# Substitutions in a minibinder against a bacterial nuclear transport factor 2 family protein

Target sequence: MKKLLLLQLIALLFIACGKQPQQRYFAESAEIETLKSGIKAYETGDWDKWKSHFADTAKIFVNSTKPLTPEKRLEGLKAMTSAMSKYGFNHEKEYIEMVLDKEDETWVYYWATHKGTFASNNKELTIPVHLAVQFVNGKIAEEHIYFDGTEMNAEFAAIVAEKAKAEDTTEVSED

Starting binder, 63 residues: SSSDEDIAKLIDDIILILPIILYFLSQEEQQAGDDDDEEREQAIEDAKELVKAALEIARKLQQ

Computed backbone of the complex, before any changes:
């Protein structure tokens, strides 16, 4: 009787020591794999596959508090990548995790560097990027994209200016 | 002929530059939306549609 009671008390101590806070950080999940699939679709220009990861009502915030639809975001991505011979993320140093927030909403956070090569001059640009992506029912409901676009804009402007300069030198010929 | 080469170079330049214009127009469209300027936002959207159409034509002519 006393030995059994002691074993029961010991078992209760293990139960109390075994109570853990809810796990809220995950290195692996279906949502992580969905975001990786979307990133790969972007990198290969598979735009139908890329769009398929978004809910129809998804909101995409690009350095902004005003959302784009997936269709509007896709227009911007196609425009940007059309000027590049090569683009993508550095997968050797990327970081990705899933988080359950205080409201038990599912977020995937992605940290990586983007690398793009401009087709016209072969210059390469590397930009740190952060994605914060909310998932609902296996689809992207919100995506927040953070990066410094200053160098990208400067390179595109320089490409246009260089083309205009070349036309001026060929257009003025008196010989 | 030299005229045919000039036209081909122009088509190549259009194919290079129009996507860059679309990139900047998309940024301006977002800014117009942030400013709650519906008239400018619509004008930019109309411009993007024309540029996309021109780019499609230019790509066909390059082939």
């Amino acid at each position: 009787m006393k030995k059994l009671l002691l074993l029961q008390l010991i078992a209760l101590l293990f139960i109390a020591c075994g109570k853990q806070p809810q796990q809220r950080y995950f290195a692996e999940s279906a949502e992580i794999e969905t975001l990786k699939s979307g990133i790969k679709a972007y990198e290969t220009g598979d735009w139908d596959k890329w769009k398929s990861h978004f809910a129809d009502t998804a909101k995409i915030f690009v350095n902004s508090t005003k959302p784009l639809t997936p269709e509007k975001r896709l227009e911007g991505l196609k425009a940007m990548t059309s000027a590049m011979s090569k683009y993508g993320f550095n997968h050797e140093k990327e970081y990705i995790e899933m988080v359950l927030d205080k409201e038990d909403e599912t977020w995937v956070y992605y940290w990586a560097t983007h690398k793009g090569t401009f087709a016209s001059n072969n210059k390469e640009l590397t930009i740190p990027v952060h994605l914060a992506v909310q998932f609902v029912n296996g689809k992207i409901a919100e995506e927040h994209i953070y990066f410094d676009g200053t160098e990208m804009n400067a390179e595109f402007a320089a490409i246009v200016a260089e083309k205009a300069k070349a036309e001026d030198t060929t257009e003025v010929s008196e010989d | 002929s030299s005229s045919d080469e000039d036209i081909a170079k122009l088509i190549d330049d259009i194919i290079l530059i129009l996507p860059i214009i679309l990139y900047f127009l998309s940024q301006e469209e977002q800014q117009a939306g942030d400013d709650d300027d519906e008239e400018r936002e619509q004008a930019i959207e109309d411009a993007k549609e024309l540029v996309k159409a021109a780019l499609e034509i230019a790509r066909k002519l390059q082939q």

The site on this nuclear transport factor 2 family protein comprised two helical stretches, Lys72 to Ala83 and Met152 to Glu167, and a neighbouring strand and loop, Val62 to Leu68. It mixed nonpolar side chains, such as Met80, Phe156 and Ile159, with charged ones, such as Lys66, Glu75 and Lys163. The binder had two helices joined by a loop. All structures and effects on binding were computed rather than measured. Each step was compared with the parent, the best design up to that point.

## 1. Ile20 to Leu, Leu22 to Asn, Gln30 to Glu, Glu49 to Lys

In the binder's first helix, Ile20 rested on target Phe156, Ile159 and Val160, Leu22 grazed target Ala79, and Gln30 met target Ser64. Glu49, in the second helix, lay near target Glu75. Predicted binding was far weaker. No reliable pose emerged, so contacts could not explain the loss.

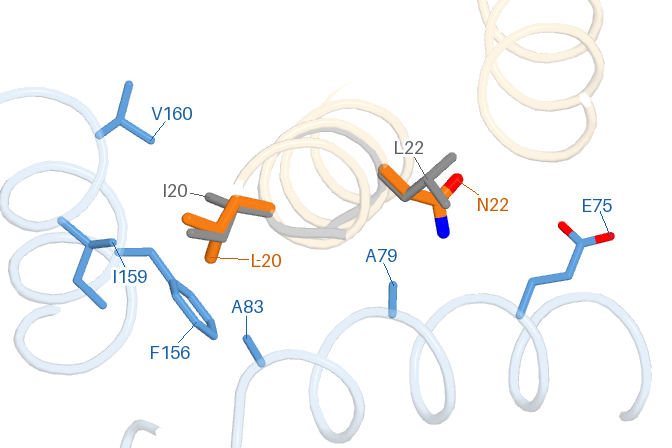
Ile20 to Leu and Leu22 to Asn laid onto the parent's pose, with old side chains gray, new ones orange, and target Ala79, Phe156, Ile159 and Val160 blue. Each close-up shows one of several predicted models, with close polar atoms joined by dashes; the description keeps to bonds found in a majority of the models.

## 2. Pro19 to Glu, Leu22 to Ile, Ser26 to Val

Along the first helix, Pro19 touched target Ala79 and Ser82, while Leu22 and Ser26 only brushed target Ala79 and Gly76, respectively. The set was predicted to improve binding and became the parent. Glu19 hydrogen-bonded to target Ser82, Ile22 settled against Ala79, and Val26 covered Glu75 and Gly76. Branched side chains may have fitted the surface left open by small target residues, and removing proline may have steadied the helix.

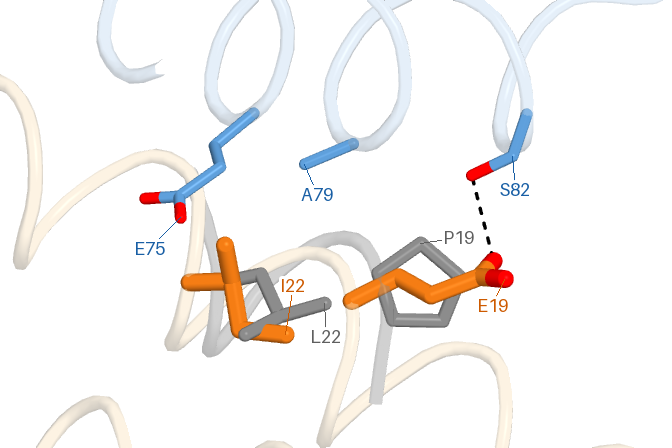
Pro19 to Glu and Leu22 to Ile beside target Glu75, Ala79 and Ser82.

## 3. Ile17 to Tyr, Val26 to Asn, Gln30 to Tyr, Glu45 to Tyr

Binder Ile17 touched target Lys163, Val26 covered Glu75 and Gly76, Gln30 engaged the target loop, and Glu45 grazed Lys72. These substitutions were predicted to be severely damaging, and the binder could not be placed confidently. Added bulk or burial of a polar amide may have spoiled the fit.

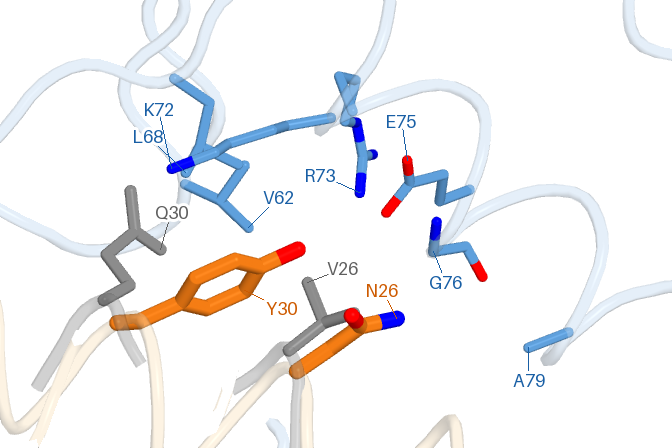
Gln30 to Tyr and Val26 to Asn near target Val62, Leu68, Glu75 and Gly76.

## 4. Asp13 to Glu

Asp13, in the first helix, formed a salt bridge with target Lys163 close to target Glu167. Predicted binding was reduced. Glu13 kept the bridge and avoided the like charge, so the contacts offered no explanation. The longer side chain may have cost more to immobilize.

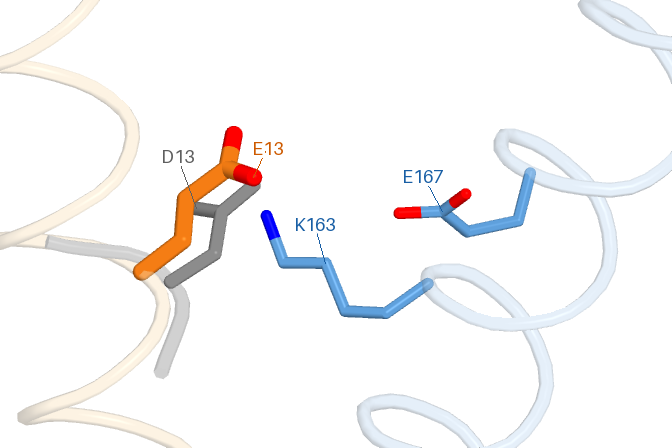
Asp13 to Glu with target Lys163 and Glu167.

## 5. Glu41 to Asp

Glu41, in the second helix, had no lasting target contact. Shortening it was predicted to stabilize the complex, and the substitution was kept. Asp41 formed a salt bridge with target Lys66, while binder Glu29 and Gln30 made new hydrogen bonds in that region as others were lost. The shorter acid probably held its charge in a better place to anchor the target loop.

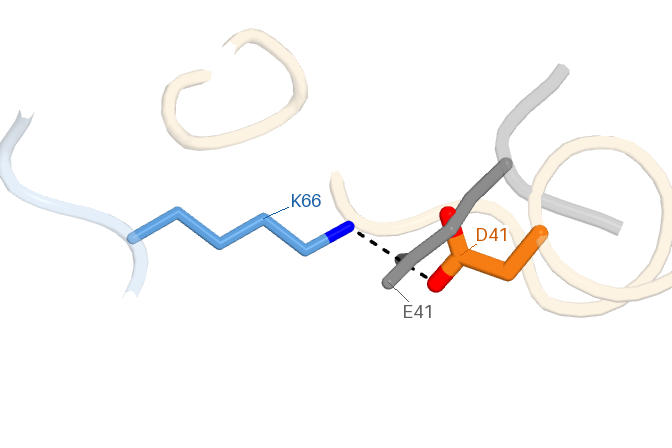
Glu41 to Asp with target Lys66.

## 6. Glu19 to Ile

Binder Glu19 lay against target Ser82. Predicted binding was essentially unchanged, and the parent stayed. Ile19 also reached target Ala79, but that extra nonpolar contact apparently added little.

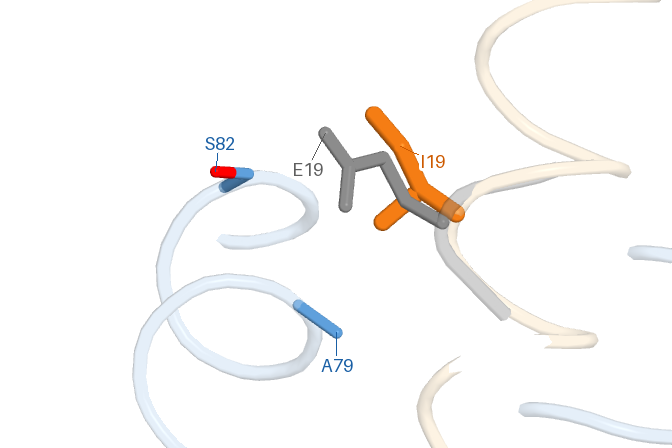
Glu19 to Ile beside target Ala79 and Ser82.

## 7. Asp13 to Tyr

Binder Asp13 paired with target Lys163. Tyrosine was predicted to impair binding. It still leaned on the lysine but could not form the salt bridge. Together with step 4, this suggested that both charge and short length mattered here.

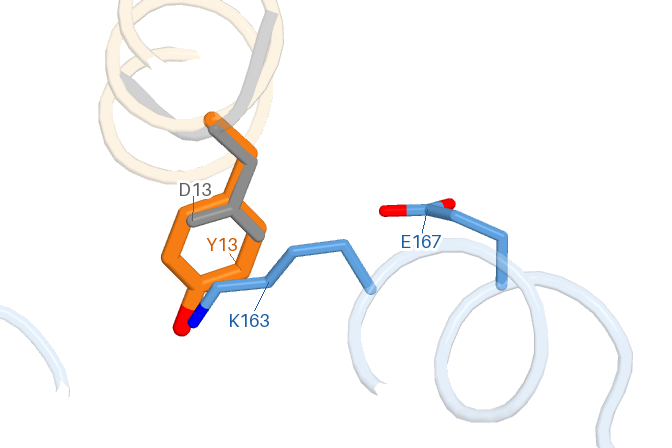
Asp13 to Tyr with target Lys163 and Glu167.

## 8. Glu29 to Val, Ala32 to Gln, Asp36 to Trp

Binder Glu29 made a salt bridge with target Lys72 and a backbone hydrogen bond to target Lys66. In the binder's loop, Ala32 touched Lys66 and Asp36 paired with its charge. The variant was predicted to destabilize the complex greatly. The new residues made little or no contact, and binder Asp41 switched from Lys66 to Lys72. The collective loss of the hold on Lys66 was a likely cause.

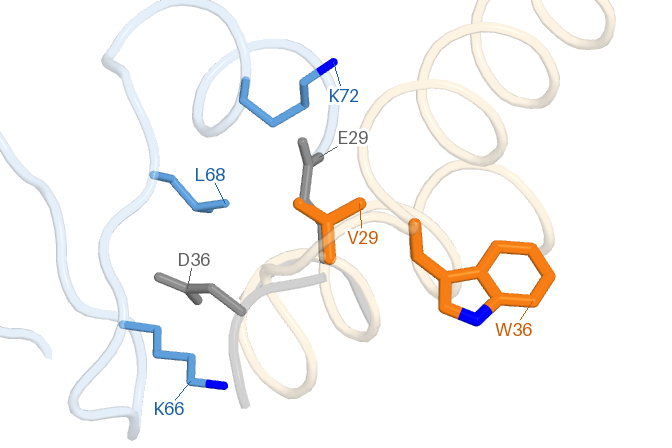
Glu29 to Val and Asp36 to Trp near target Lys66, Leu68 and Lys72.

## 9. Leu10 to Thr

Leu10, early in the first helix, touched target Glu167. Threonine was predicted to be tolerated but was not adopted. It kept the contact and added a hydrogen bond, perhaps worth little where water could compete.

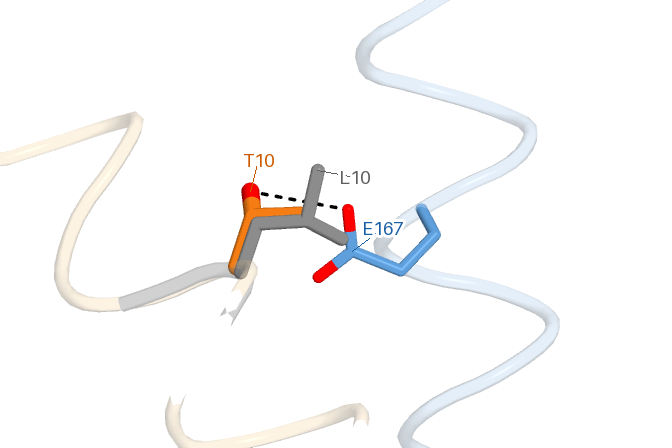
Leu10 to Thr beside target Glu167.

## 10. Glu29 to Gln

Binder Glu29 engaged target Lys66 and Lys72. Removing its charge left predicted binding about level, and the parent stood. Gln29 only skimmed those lysines and target Leu68, and binder Asp36 lost its bridge to Lys66. These interactions therefore seemed dispensable while the Asp41 bridge remained.

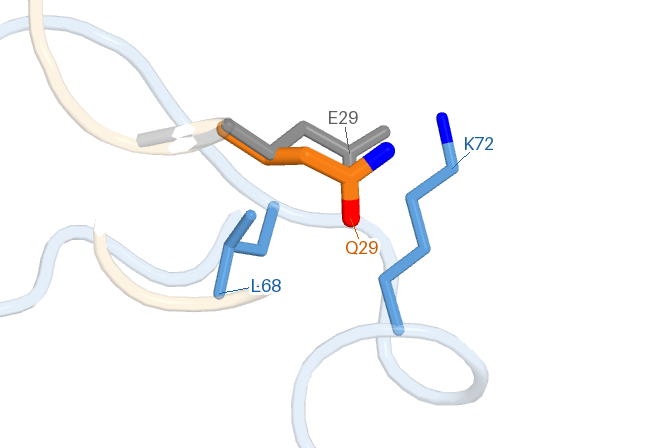
Glu29 to Gln near target Leu68 and Lys72.

## 11. Glu19 to Thr

Binder Glu19 touched target Ser82. With threonine, predicted binding was much the same, so glutamate stayed. Thr19 contacted target Ala79 instead, again suggesting a permissive position.

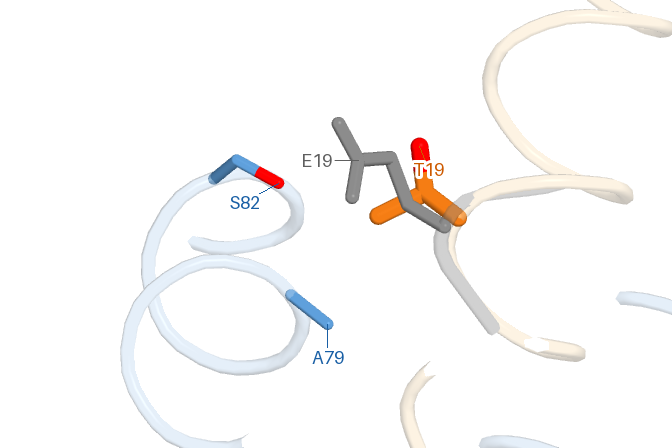
Glu19 to Thr beside target Ala79 and Ser82.

## 12. Glu19 to Ile, Gln30 to Ala, Asp34 to Pro, Ala58 to Leu

Binder Glu19 met target Ser82, and Gln30 hydrogen-bonded to target Val62 and Ser64 while touching Leu68. Asp34 and Ala58 had no persistent partners. The combination was predicted to be tolerated, without displacing the parent. Ile19 shifted to target Ala79. Ala30 lost Val62 but retained Leu68 and the backbone bond to Ser64, so the glutamine side chain appeared unnecessary.

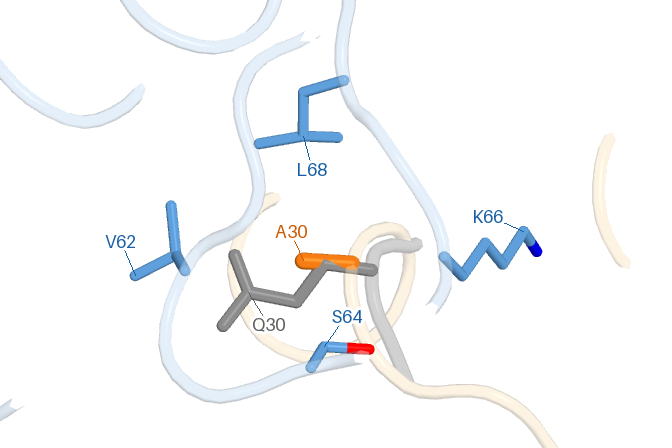
Gln30 to Ala among target Val62, Ser64, Lys66 and Leu68.

## 13. Leu10 to Asp, Leu16 to Gln, Ile22 to Leu, Glu29 to Gln

Binder Leu10 touched target Glu167, Leu16 lay on Ala83 and Ile159, Ile22 met Ala79, and Glu29 held Lys66 and Lys72. Predicted binding was weaker. Asp10 put a negative charge beside Glu167, Gln16 left its nonpolar partners for target Lys163, and binder Tyr23 lost its hydrogen bond to target Asn153. Leu22 kept its contact and Gln29 had been neutral alone, making repulsion and lost hydrophobic packing plausible causes.

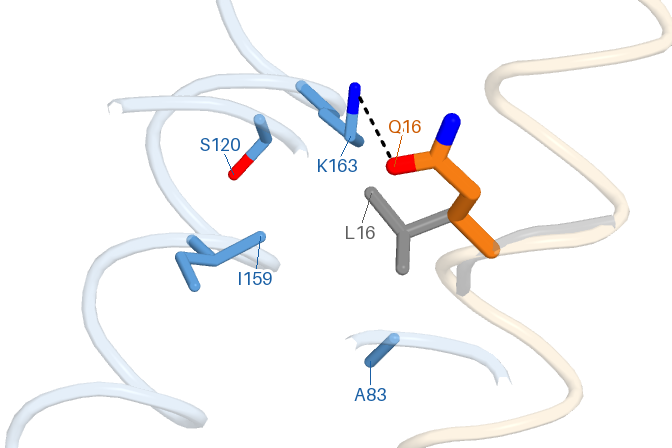
Leu16 to Gln among target Ala83, Ser120, Ile159 and Lys163.

## 14. Glu19 to Gln, Ala32 to Arg, Glu45 to Thr, Lys52 to Leu

Binder Glu19 and Ala32 touched target Ser82 and Lys66, respectively. On the second helix, Glu45 formed a salt bridge with target Lys72, and Lys52 with target Glu75. The set was predicted to impair binding. Gln19 still met Ser82, but Arg32 made no stable contact and both bridges disappeared. Poorer charge complementarity was the likely reason.

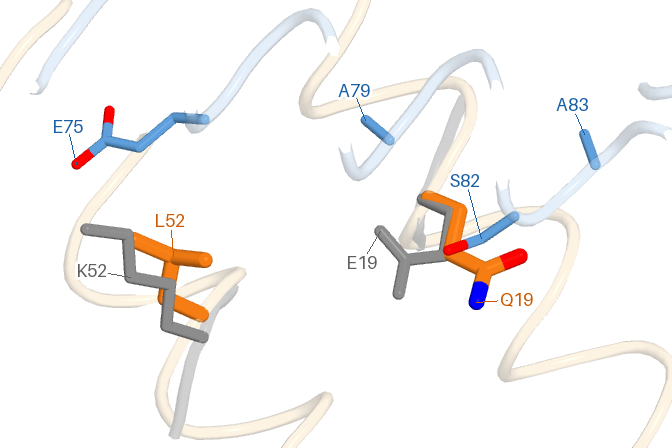
Glu19 to Gln and Lys52 to Leu near target Glu75, Ala79, Ser82 and Ala83.

## 15. Glu29 to Asp

Binder Glu29 paired with target Lys72 and made a backbone hydrogen bond to target Lys66. Predicted binding hardly moved, and the parent was retained. Asp29 formed salt bridges with both lysines, so extra charge pairing here seemed to bring little.

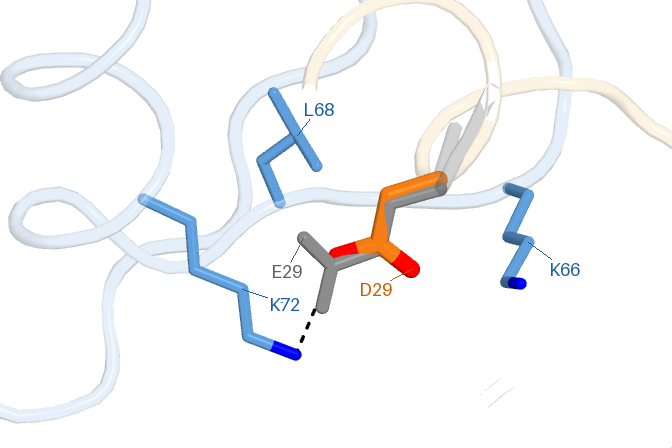
Glu29 to Asp with target Lys66, Leu68 and Lys72.

## 16. Glu19 to Ile, Gln30 to Ala, Ala32 to Pro, Lys48 to Leu

Binder Glu19 touched target Ser82, Gln30 and Ala32 lay along the target's strand and loop, and Lys48 paired with target Glu75. Together the substitutions were predicted to be advantageous, and all were carried forward. Ile19 met target Ala79 and Ser82, Ala30 kept the bond to Ser64, and Pro32 brushed the target loop. Leu48 and binder Val26 now pressed against target Lys72. Since the first two substitutions had brought no gain in step 12, nonpolar packing on the lysine's carbon chain or a stiffer binder loop may have helped, though neither was tested alone.

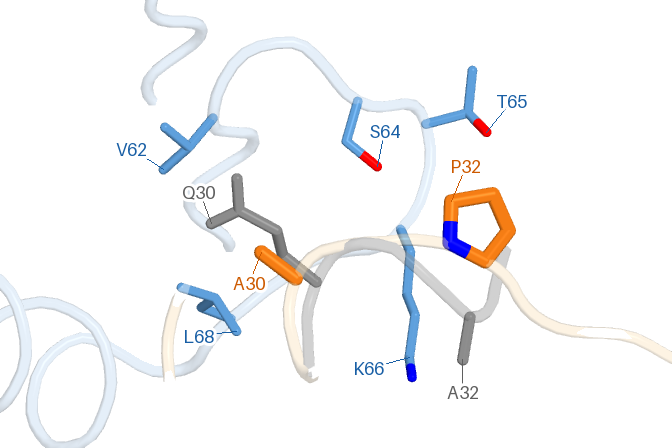
Gln30 to Ala and Ala32 to Pro along target Val62, Ser64, Thr65, Lys66 and Leu68.

## 17. Ile19 to Met, Tyr23 to His, Phe24 to Tyr, Glu45 to Asp

Binder Tyr23 nestled against target Met80, Met152 and Phe156 and hydrogen-bonded to Asn153, while Phe24 touched Asn153 and Phe156. Ile19 met target Ala79 and Ser82, and Glu45 paired with Lys72. Predicted binding was reduced. Met19 and Asp45 preserved their contacts and Tyr24 added hydrogen bonds to the target backbone, but His23 lost both methionines. Its smaller, more polar ring probably covered this patch less well.

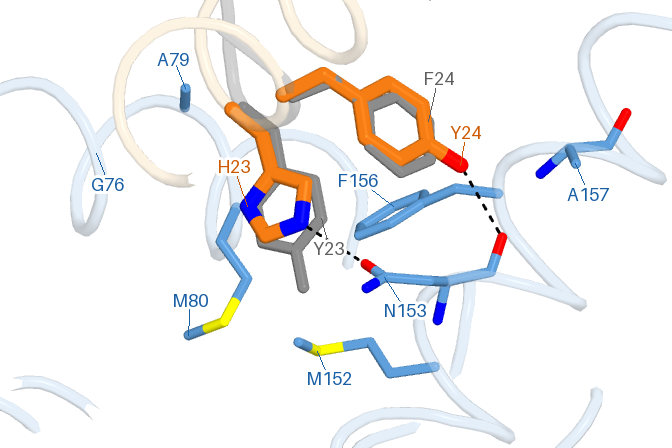
Tyr23 to His and Phe24 to Tyr against target Met80, Met152, Asn153, Phe156 and Ala157.

## 18. Asp13 to Pro, Ile17 to Trp, Ile20 to Trp, Gln27 to Asn

Binder Asp13 and Ile17 contacted target Lys163, Ile20 sat on Phe156, Ile159 and Val160, and Gln27 hydrogen-bonded to Asn153. Predicted binding was much weaker, with no dependable pose to inspect. Proline may have distorted the first helix, and the tryptophans may have crowded its binding face.

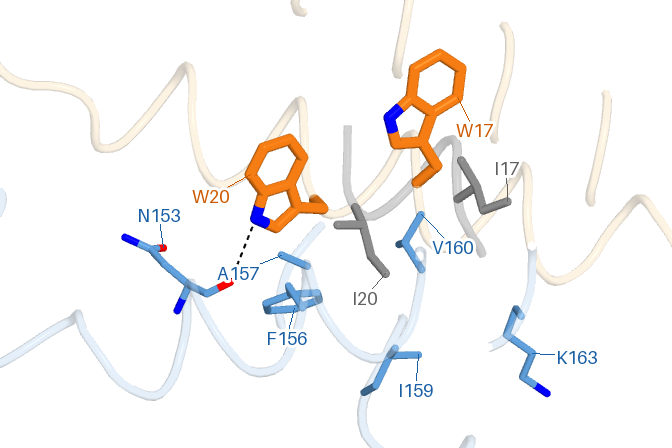
Ile20 to Trp and Ile17 to Trp near target Phe156, Ile159, Val160 and Lys163.

## 19. Leu10 to Thr

In the current parent, binder Leu10 still touched target Glu167. Predicted binding was effectively unchanged, and leucine remained. As in step 9, Thr10 added a hydrogen bond to Glu167, suggesting that either kind of contact sufficed.

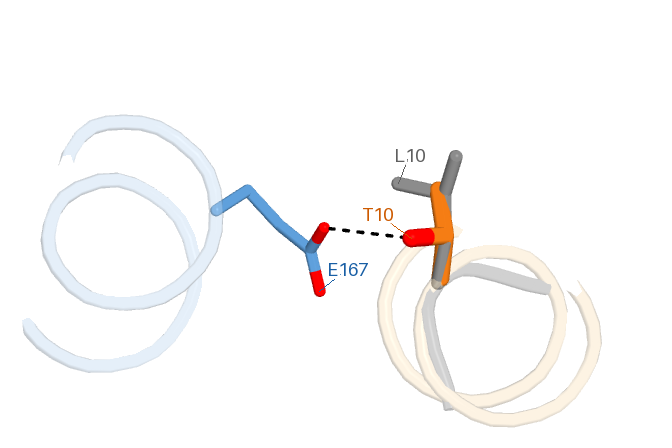
Leu10 to Thr with target Glu167.

## The final design and what the predictions favored

The best design came from step 16: SSSDEDIAKLIDDIILILIIIIYFLVQEEAQPGDDDDEERDQAIEDALELVKAALEIARKLQQ

Its predicted binding was far stronger than that of the starting design, and its interface was modelled with confidence. It carried Pro19 to Ile, Leu22 to Ile, Ser26 to Val, Gln30 to Ala, Ala32 to Pro, Glu41 to Asp and Lys48 to Leu.

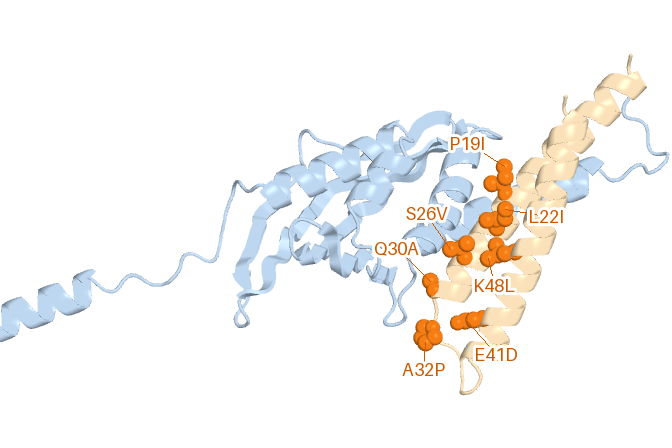
The final complex, with the target pale blue, the binder pale orange, and side chains that differ from the start as orange spheres.

The predictions favored a largely nonpolar face on the first helix. Binder Leu16 and Ile20 supplied aliphatic side chains around target Ile159, Tyr23 and Phe24 placed aromatic rings around target Phe156, and branched Ile22 and Val26 covered target Ala79 and Gly76. Binder Tyr23 and Gln27 also hydrogen-bonded to target Asn153. These positions were changed only in groups, so their individual roles remained inferences.

Around that face, the predictions favored short acids at binder positions 13 and 41, opposite target Lys163 and Lys66, each supported by a single substitution. Less direct evidence supported binder Glu45 and Leu48 against target Lys72, and Lys52 against target Glu75. Binder positions 10, 19, 29 and 30 allowed some variety. The models disfavored combinations that put bulky rings at positions 17 and 20, polar amides at 16, 22 or 26, or a smaller ring at 23, and those that stripped target Lys66 of its acidic partners.